Substitutions in an antibody Fv against a glyoxalase-like protein

The target is a glyoxalase-like domain-containing protein from unclassified Chloroflexota.

Target sequence (residues written without a prefix): MSLKLSSIVLDCHDPQKLSEFWSAAIGYNVTGVFNQYVVLNDPSRQGPALILQGVAEPRTGKNRMHWDWLAPSAEEQQAEIARLEELGATRVSELHEMGIQWCVMQDPEGNEFCVAAH

Starting Fv (heavy chain H: and light chain L:, each numbered sequentially): VH: EVQLVESGAEVKKPGASVKVSCKASGYSSSFHTFHWVRQAPGQRLEWMGWITSNGRMLKYSQKFQDRVTITRDTSASTAYMELSSLRSEDTAIYYCARVQEVSEDDWPGYYYSFLQYWGQGTLVTVSS VL: QSALTQPASVSGSPGQSITISCTGTSSDVGNNYDVSWFQQHPGKAPKLMLYDDSKRPSGVSSRFSGSKSGNTASLTISGLQAEDEADYYCSSLTNTLQRVFGGGTKLTVL

A model of the two together, with the target as the first chain:
Amino acid sequence: MSLKLSSIVLDCHDPQKLSEFWSAAIGYNVTGVFNQYVVLNDPSRQGPALILQGVAEPRTGKNRMHWDWLAPSAEEQQAEIARLEELGATRVSELHEMGIQWCVMQDPEGNEFCVAAH
Amino acid sequence: EVQLVESGAEVKKPGASVKVSCKASGYSSSFHTFHWVRQAPGQRLEWMGWITSNGRMLKYSQKFQDRVTITRDTSASTAYMELSSLRSEDTAIYYCARVQEVSEDDWPGYYYSFLQYWGQGTLVTVSS
Amino acid sequence: QSALTQPASVSGSPGQSITISCTGTSSDVGNNYDVSWFQQHPGKAPKLMLYDDSKRPSGVSSRFSGSKSGNTASLTISGLQAEDEADYYCSSLTNTLQRVFGGGTKLTVL
């Protein structure tokens, strides 16, 4: 028996506002609001829940963990990045390694994530 | 069993304010999000806003945001809705409702949140 | 305009099945939003009949079922009974964290 991934918790300043970005970015549903939490579920039931947790502590530097999100195709990667910028993400840098194109982005609160394409 | 008991009916004049209370009792009365929903005679349900039980987050309907204030008792057993600058069209039954949450125990985690519990409704009559 | 559209009324005879539709009219509703259904008898508070499109809370008859396809959720009542005569509302929590209700459907049992 071993632990199973159930959900990912992202600490944030404004979980209501940040949920608007992440629900639109990855197609998750907002399914609950509880105290300092906004809960987003994957309607396809393939990925873990995303829980946005309001915290008082400010973000101070690069996150020690970030998500890699896969674009639908290499051809669609730049369109997805542009879409995410329209939603409030910021492009930070690009990496080309192992035949994979990564774009490092920040969400509206500055949390890093990547959009990858093969 | 959770029970929501709202304050009694009110008669108000135009321009006044009304404050309706909603006290939750029973097993999990202290820890859930409350919604306020009103219904004018013969009309549809209208959502007014929600507040979390610890009061850290709230949201108002755009229609009511300039006149509604939703608050809670720090004990987390009672929520309040205050509507100011009353007009005759504010004559309605005002309901509180409490969210129930469940999670699936299968992988991956999936959380459900739904309005299981409703108060009996508070009739507010605004007459000139 | 309302975010959730329902027919104003539906009718059926005892023993029949009827279906009430609920269609999203904005990008905040549809496949990405969990739909709840409420029954309301005259003078009574709404009662939750379904959540998450199709799940029944404890104590709700299996005659009530739900489904969703595209931007349309459906409530189906089988084995229609006189006490099913009521108003029915669909509802969802939008991605801007607002609760929306449909306009309601009056069910008449003839």
């Amino acid at each position: 028996m071993s632990l199973k991934l159930s959900s990912i918790v992202l600490d944030c300043h404004d979980p209501q506002k940040l949920s608007e970005f992440w629900s639109a970015a990855i197609g998750y549903n907002v399914t609950g609001v509880f105290n300092q939490y906004v809960v987003l579920n994957d309607p396809s039931r393939q990925g873990p829940a995303l829980i946005l947790q309001g915290v008082a502590e400010p973000r101070t530097g690069k996150n020690r963990m970030h998500w890699d999100w896969l674009a639908p195709s290499a051809e669609e990667q730049q369109a997805e990045i542009a879409r995410l910028e329209e939603l409030g993400a910021t492009r930070v840098s690009e990496l080309h390694e192992m035949g994979i194109q990564w774009c490092v982005m920040q969400d509206p609160e500055g949390n890093e994530f990547c959009v990858a394409a093969h | 069993e959770v029970q929501l008991v709202e304050s009694g009916a009110e008669v108000k004049k135009p321009g006044a304010s009304v404050k309706v209370s909603c006290k939750a009792s029973g097993y999990s009365s202290s820890f859930h999000t409350f919604h306020w929903v009103r219904q004018a005679p013969g009309q549809r349900l209208e959502w007014m806003g929600w507040i979390t039980s610890n009061g850290r987050m709230l949201k108002y309907s755009q229609k009511f945001q300039d006149r509604v204030t939703i608050t809670r008792d720090t004990s987390a057993s009672t929520a309040y809705m205050e509507l100011s600058s009353l007009r005759s069209e504010d004559t309605a039954i005002y309901y509180c409702a409490r969210v129930q949450e469940v999670s699936e125990d299968d992988w991956p985690g999936y959380y459900y949140s739904f309005l299981q519990y409703w108060g009996q409704g508070t009739l507010v009559t605004v007459s000139s | 305009q309302s975010a959730l559209t329902q027919p104003a009324s539906v009718s059926g005879s005892p023993g029949q099945s009827i279906t009430i539709s609920c269609t999203g009219t904005s990008s905040d509703v549809g496949n990405n939003y969990d739909v709840s259904w409420f029954q309301q008898h005259p003078g009574k508070a709404p009662k939750l009949m379904l959540y998450d499109d199709s799940k029944r809370p404890s104590g709700v008859s299996s005659r009530f079922s739900g489904s969703k396809s595209g931007n349309t959720a459906s409530l189906t009542i089988s084995g229609l009974q006189a006490e099913d005569e009521a108003d029915y509302y669909c509802s969802s929590l939008t991605n801007t964290l607002q609760r929306v209700f449909g306009g309601g459907t009056k069910l008449t049992v003839l």

All structures and binding effects described here are inferred by computation, not observed in experiments.

Round 1. H:T52M, in CDR-H2, ranks far worse than the starting design, which remains the baseline. The threonine rests against target F34 and N35, where a strand turns into a loop. With methionine the model finds no reliable binding arrangement, perhaps because the longer side chain does not fit there.

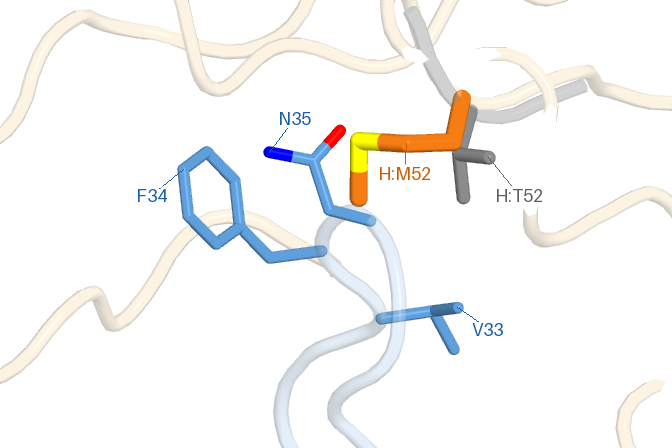
H:T52M laid onto the earlier pose beside target V33, F34 and N35, with the old side chain gray, the new one orange and target residues blue. Here and below, any dashes link polar atoms that lie close in one sampled model; some don't hold up in repeat predictions, and the text doesn't count them.

Round 2. H:T33E/H:S113R gives a poorer predicted binder and is dropped. In the baseline, H:T33 of CDR-H1 hydrogen-bonds to the backbone of target V33, while H:S113 of CDR-H3 grazes T31 and G32. The variant's placement is uncertain. Long, charged side chains may be hard to bury against this uncharged stretch of strand, though neither substitution can be blamed alone.

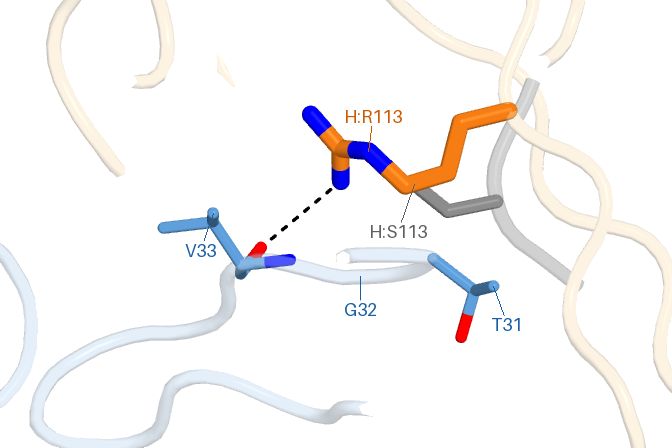
H:S113R beside target T31, G32 and V33.

Round 3. H:T52I makes the Fv far less likely to bind, by the model, and the baseline stands. Again no dependable pose replaces the contacts with target F34 and N35. Isoleucine keeps threonine's branching but is larger and lacks the hydroxyl, so both substitutions here suggest a need for small size, polarity or both.

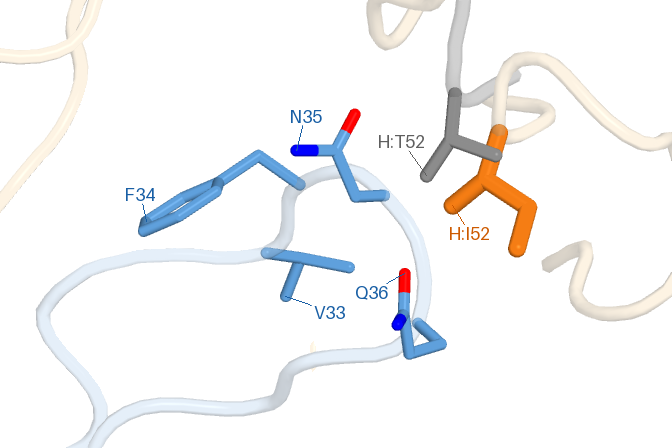
H:T52I with target V33, F34, N35 and Q36.

Round 4. H:G109D/H:Y110T, in CDR-H3, ranks worse and is not kept. The aspartate hydrogen-bonds to target S6, which glycine only brushed, but the threonine gives up tyrosine's packing against N41 and R45. Nearby, H:W107 leaves target K4, H:P108 leaves R45, and H:Y111 loses its backbone hydrogen bond to N41. These losses appear to outweigh the new bond.

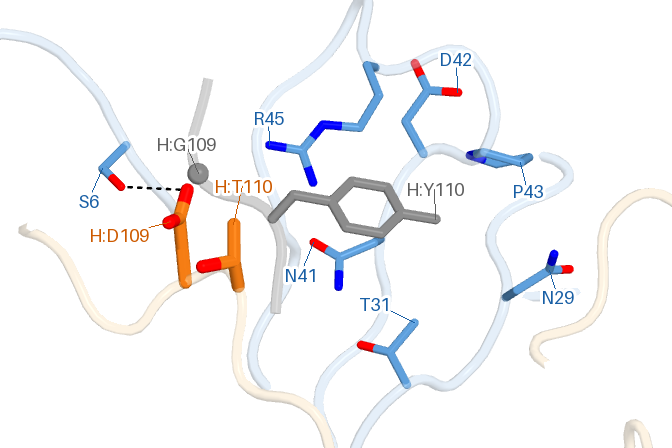
H:G109D/H:Y110T among target residues including S6, N41 and R45.

Round 5. With H:T33I/H:Y111D, the design is a far poorer predicted binder, and the baseline is unchanged. Isoleucine lacks the hydroxyl for bonding to the target V33 backbone, and aspartate puts a charge where tyrosine covered the nonpolar V39 and A49. Either change could explain why the model cannot settle on a pose.

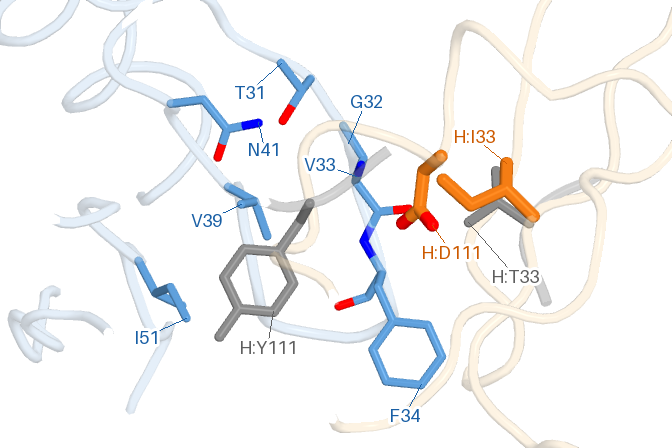
H:T33I/H:Y111D laid onto the earlier pose, near target V33, V39, N41 and I51.

Round 6. H:Y110F/L:N32H ranks worse and is set aside. Phenylalanine preserves the packing against target N41 and R45, whereas histidine in CDR-L1 loses the backbone hydrogen bond that L:N32 made to target N29. That bond is the more visible loss, but the missing tyrosine hydroxyl may also matter.

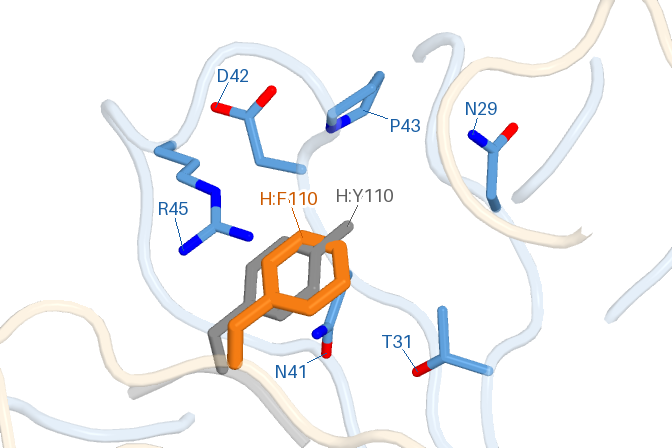
H:Y110F near target T31, N41, P43 and R45.

Round 7. H:S113I is a better predicted binder and becomes the baseline. Isoleucine lies against target T31 and G32, which serine hardly reached. Glycine leaves a strand's backbone exposed, and a branched nonpolar side chain plausibly covers it well. H:Y112 also gains a backbone-to-backbone hydrogen bond with target T31, H:T52 bonds to the N35 backbone, and H:F31 meets F34. In exchange, H:N54 loses its backbone bond to N35, and H:W107 and H:P108 release K4 and R45, respectively.

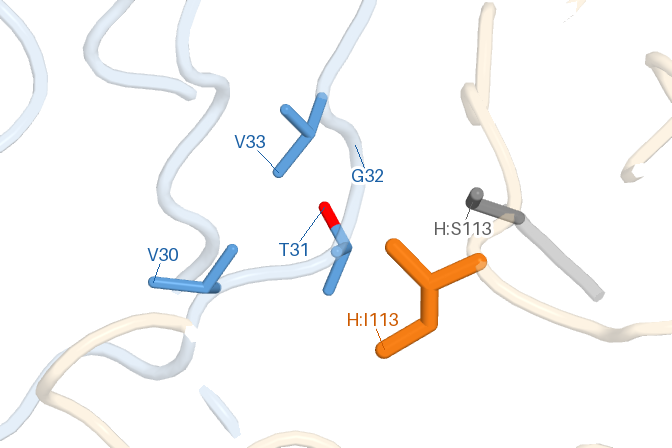
H:S113I with target V30, T31, G32 and V33.

Round 8. H:Y110G/L:L93F ranks better, and both substitutions are carried forward. In CDR-L3, phenylalanine presses against target V30 and V33, a hydrophobic patch that leucine only skimmed. Glycine surrenders tyrosine's packing against target T31 and N41, but H:W107 now reaches those residues and D42, while L:T96 loses touch with E20. The gain could come from covering the valines, making room for the tryptophan, or both.

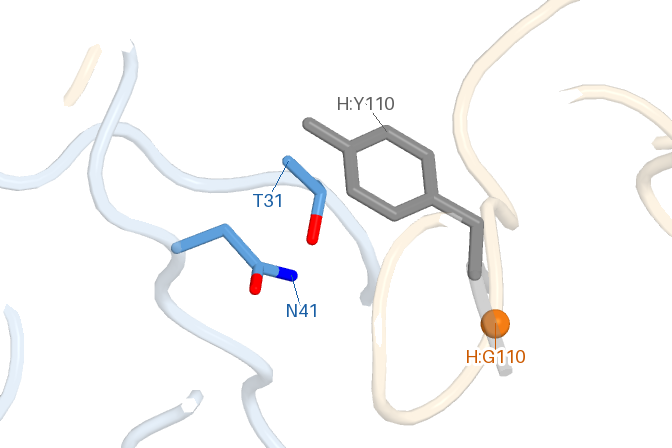
H:Y110G beside target T31 and N41.

Round 9. H:L58P/H:Y112F is far less likely to bind, by the model, and is discarded. Proline, which has no backbone NH, loses the backbone hydrogen bond from H:L58 to Q16 in a target helix. Other CDR-H2 contacts go too: the bonds of H:T52 to N35 and H:N54 to Q36, and the packing of H:M57 against P15. Phenylalanine keeps the backbone bond to target T31 but no longer covers G32 and F34. A distorted CDR-H2 is a plausible cause, although the pair does not isolate it.

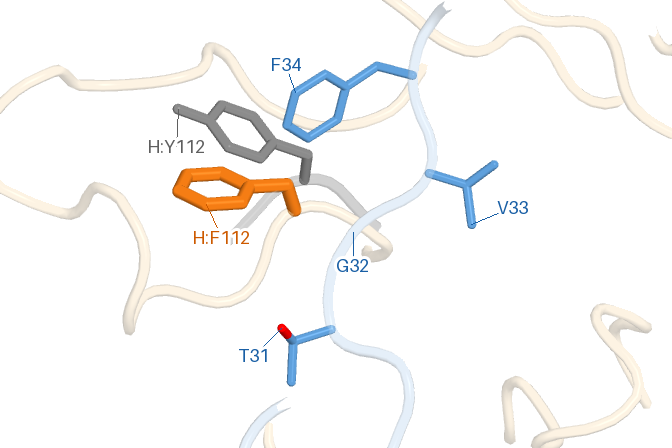
H:Y112F with target T31, G32, V33 and F34.

Round 10. H:R56P/H:Y112T ranks about the same, so the baseline stays. Proline contacts target Q36 as arginine did, though H:N54 loses its bond to that residue. Threonine retains the backbone bond to target T31 and the contact with F34, trading G32 packing for a hydrogen bond to the V33 backbone. An aromatic ring thus seems dispensable at H:112, at least in this pairing.

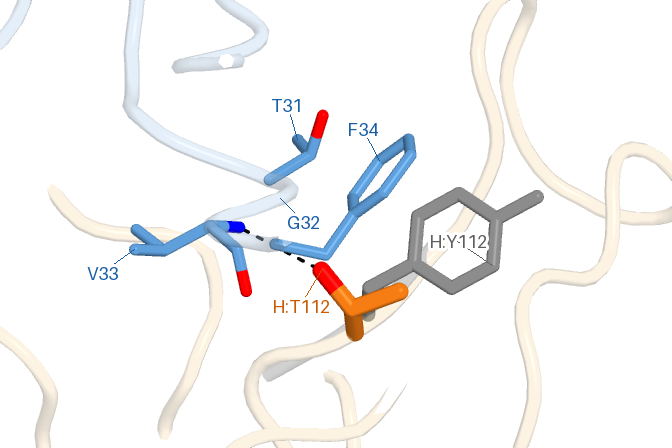
H:Y112T with target T31, G32, V33 and F34.

Round 11. L:Y33L, in CDR-L1, leaves predicted binding essentially unchanged and is not adopted. Tyrosine leans on target N29, while leucine scarcely reaches it, and the bond from H:N54 to Q36 also disappears. Neither contact appears decisive.

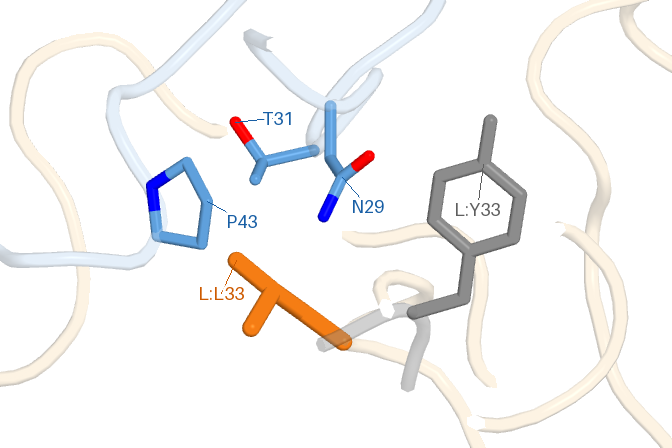
L:Y33L near target N29, T31 and P43.

Round 12. H:F31M/L:T94F is more likely to bind, by the model, and becomes the baseline. Methionine in CDR-H1 keeps the packing against target F34 but not N35. L:T94 grazed target V30, and its replacement has no consistent target contact. Elsewhere, H:G110 gains a backbone hydrogen bond to T31 and H:W107 leaves D42. These contacts do not clearly explain the improvement.

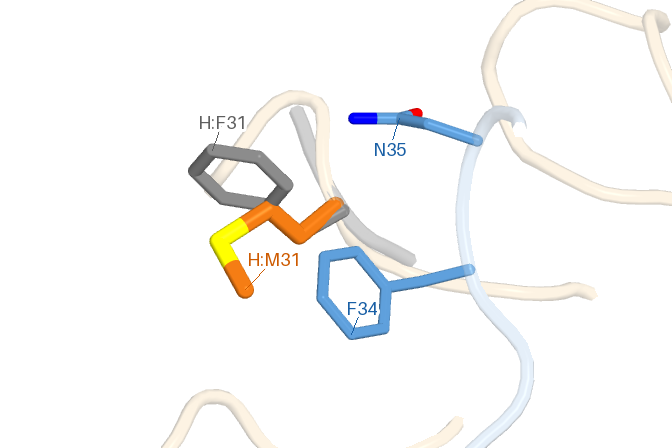
H:F31M beside target F34 and N35.

Round 13. H:M57W ranks far worse, and methionine is retained. It spans target P15 and Q16 in the helix as well as Q36, Y37 and V38. Tryptophan keeps P15 and Q36 and adds packing and a hydrogen bond at N35, but abandons Q16, Y37 and V38. Despite new contacts from H:M31, H:N54 and H:V102, H:W107 comes away from target N41, P43 and R45. The rigid ring may shift the whole Fv where flexible methionine fits.

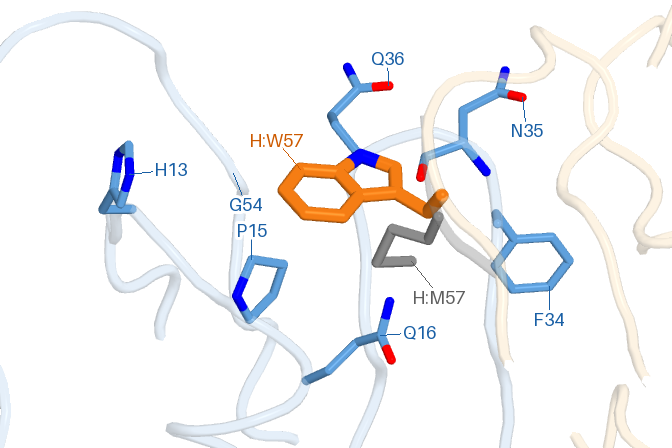
H:M57W among target residues including P15, Q16, N35 and Q36.

Round 14. L:Y33N ranks about level with the baseline, which is kept. In this baseline the tyrosine only brushes target N29. Asparagine sits more closely against it, and H:P108 gains a backbone hydrogen bond to target S6. As with leucine, the position seems tolerant of change.

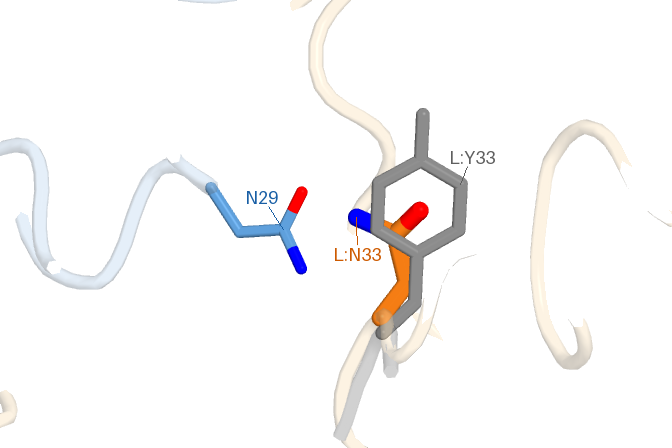
L:Y33N beside target N29.

Round 15. H:K59T, in CDR-H2, yields a far poorer predicted binder and is rejected. Both side chains make only glancing contact with target Q16. H:S53 gains a hydrogen bond to N35, while L:F93 loses its packing against V30. The local contacts do not account for so large a drop, so the lysine may act indirectly.

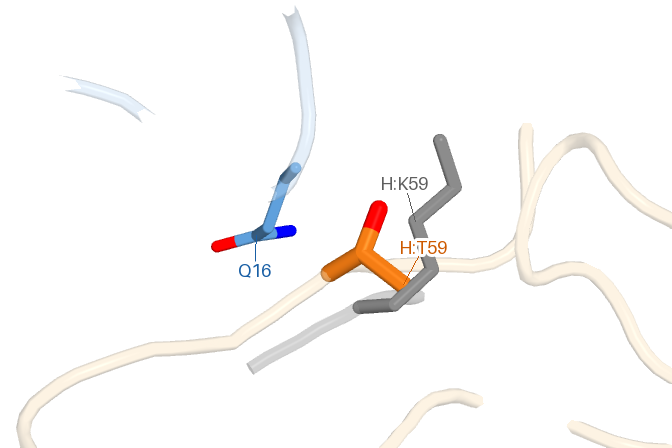
H:K59T beside target Q16.

The best design overall is the baseline from round 12. It carries H:F31M/H:Y110G/H:S113I/L:L93F/L:T94F and ranks far better than the start, and the model is confident in its interface.

Final Fv: VH: EVQLVESGAEVKKPGASVKVSCKASGYSSSMHTFHWVRQAPGQRLEWMGWITSNGRMLKYSQKFQDRVTITRDTSASTAYMELSSLRSEDTAIYYCARVQEVSEDDWPGGYYIFLQYWGQGTLVTVSS VL: QSALTQPASVSGSPGQSITISCTGTSSDVGNNYDVSWFQQHPGKAPKLMLYDDSKRPSGVSSRFSGSKSGNTASLTISGLQAEDEADYYCSSFFNTLQRVFGGGTKLTVL

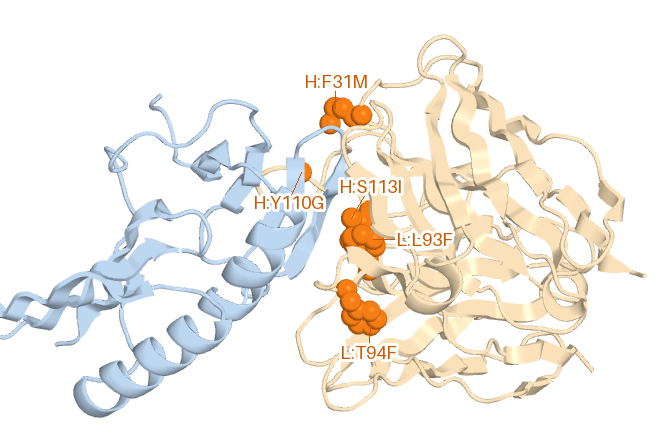
The final complex, with the target pale blue, the Fv pale orange and the side chains that differ from the start as orange spheres.

The predictions favor a binder that covers the target strand from N29 to F34 with nonpolar side chains and backbone hydrogen bonds. The clearest case is isoleucine at H:113, over T31 and G32. Phenylalanine at L:93 against V30 and V33 is favored together with glycine at H:110, and methionine at H:31 together with phenylalanine at L:94, though only as pairs. H:T33, H:G110, H:Y112, L:N32 and L:N95 supply the hydrogen bonds along this strand. Beside it, H:W107 lies against target N41, P43 and R45, and acidic H:D106 forms a salt bridge with R45.

In CDR-H2, the predictions favor small, polar threonine at H:52, flexible methionine at H:57, a backbone at H:58 that can bond to target Q16, and lysine at H:59. They argue against larger hydrophobic residues at H:52, tryptophan at H:57 and threonine at H:59. Paired substitutions also cast doubt on proline at H:58, on replacing H:T33 or L:N32, and on charges at H:109, H:111 or H:113. L:33 appears to allow more freedom, as do H:56 and H:112 when changed together to proline and threonine.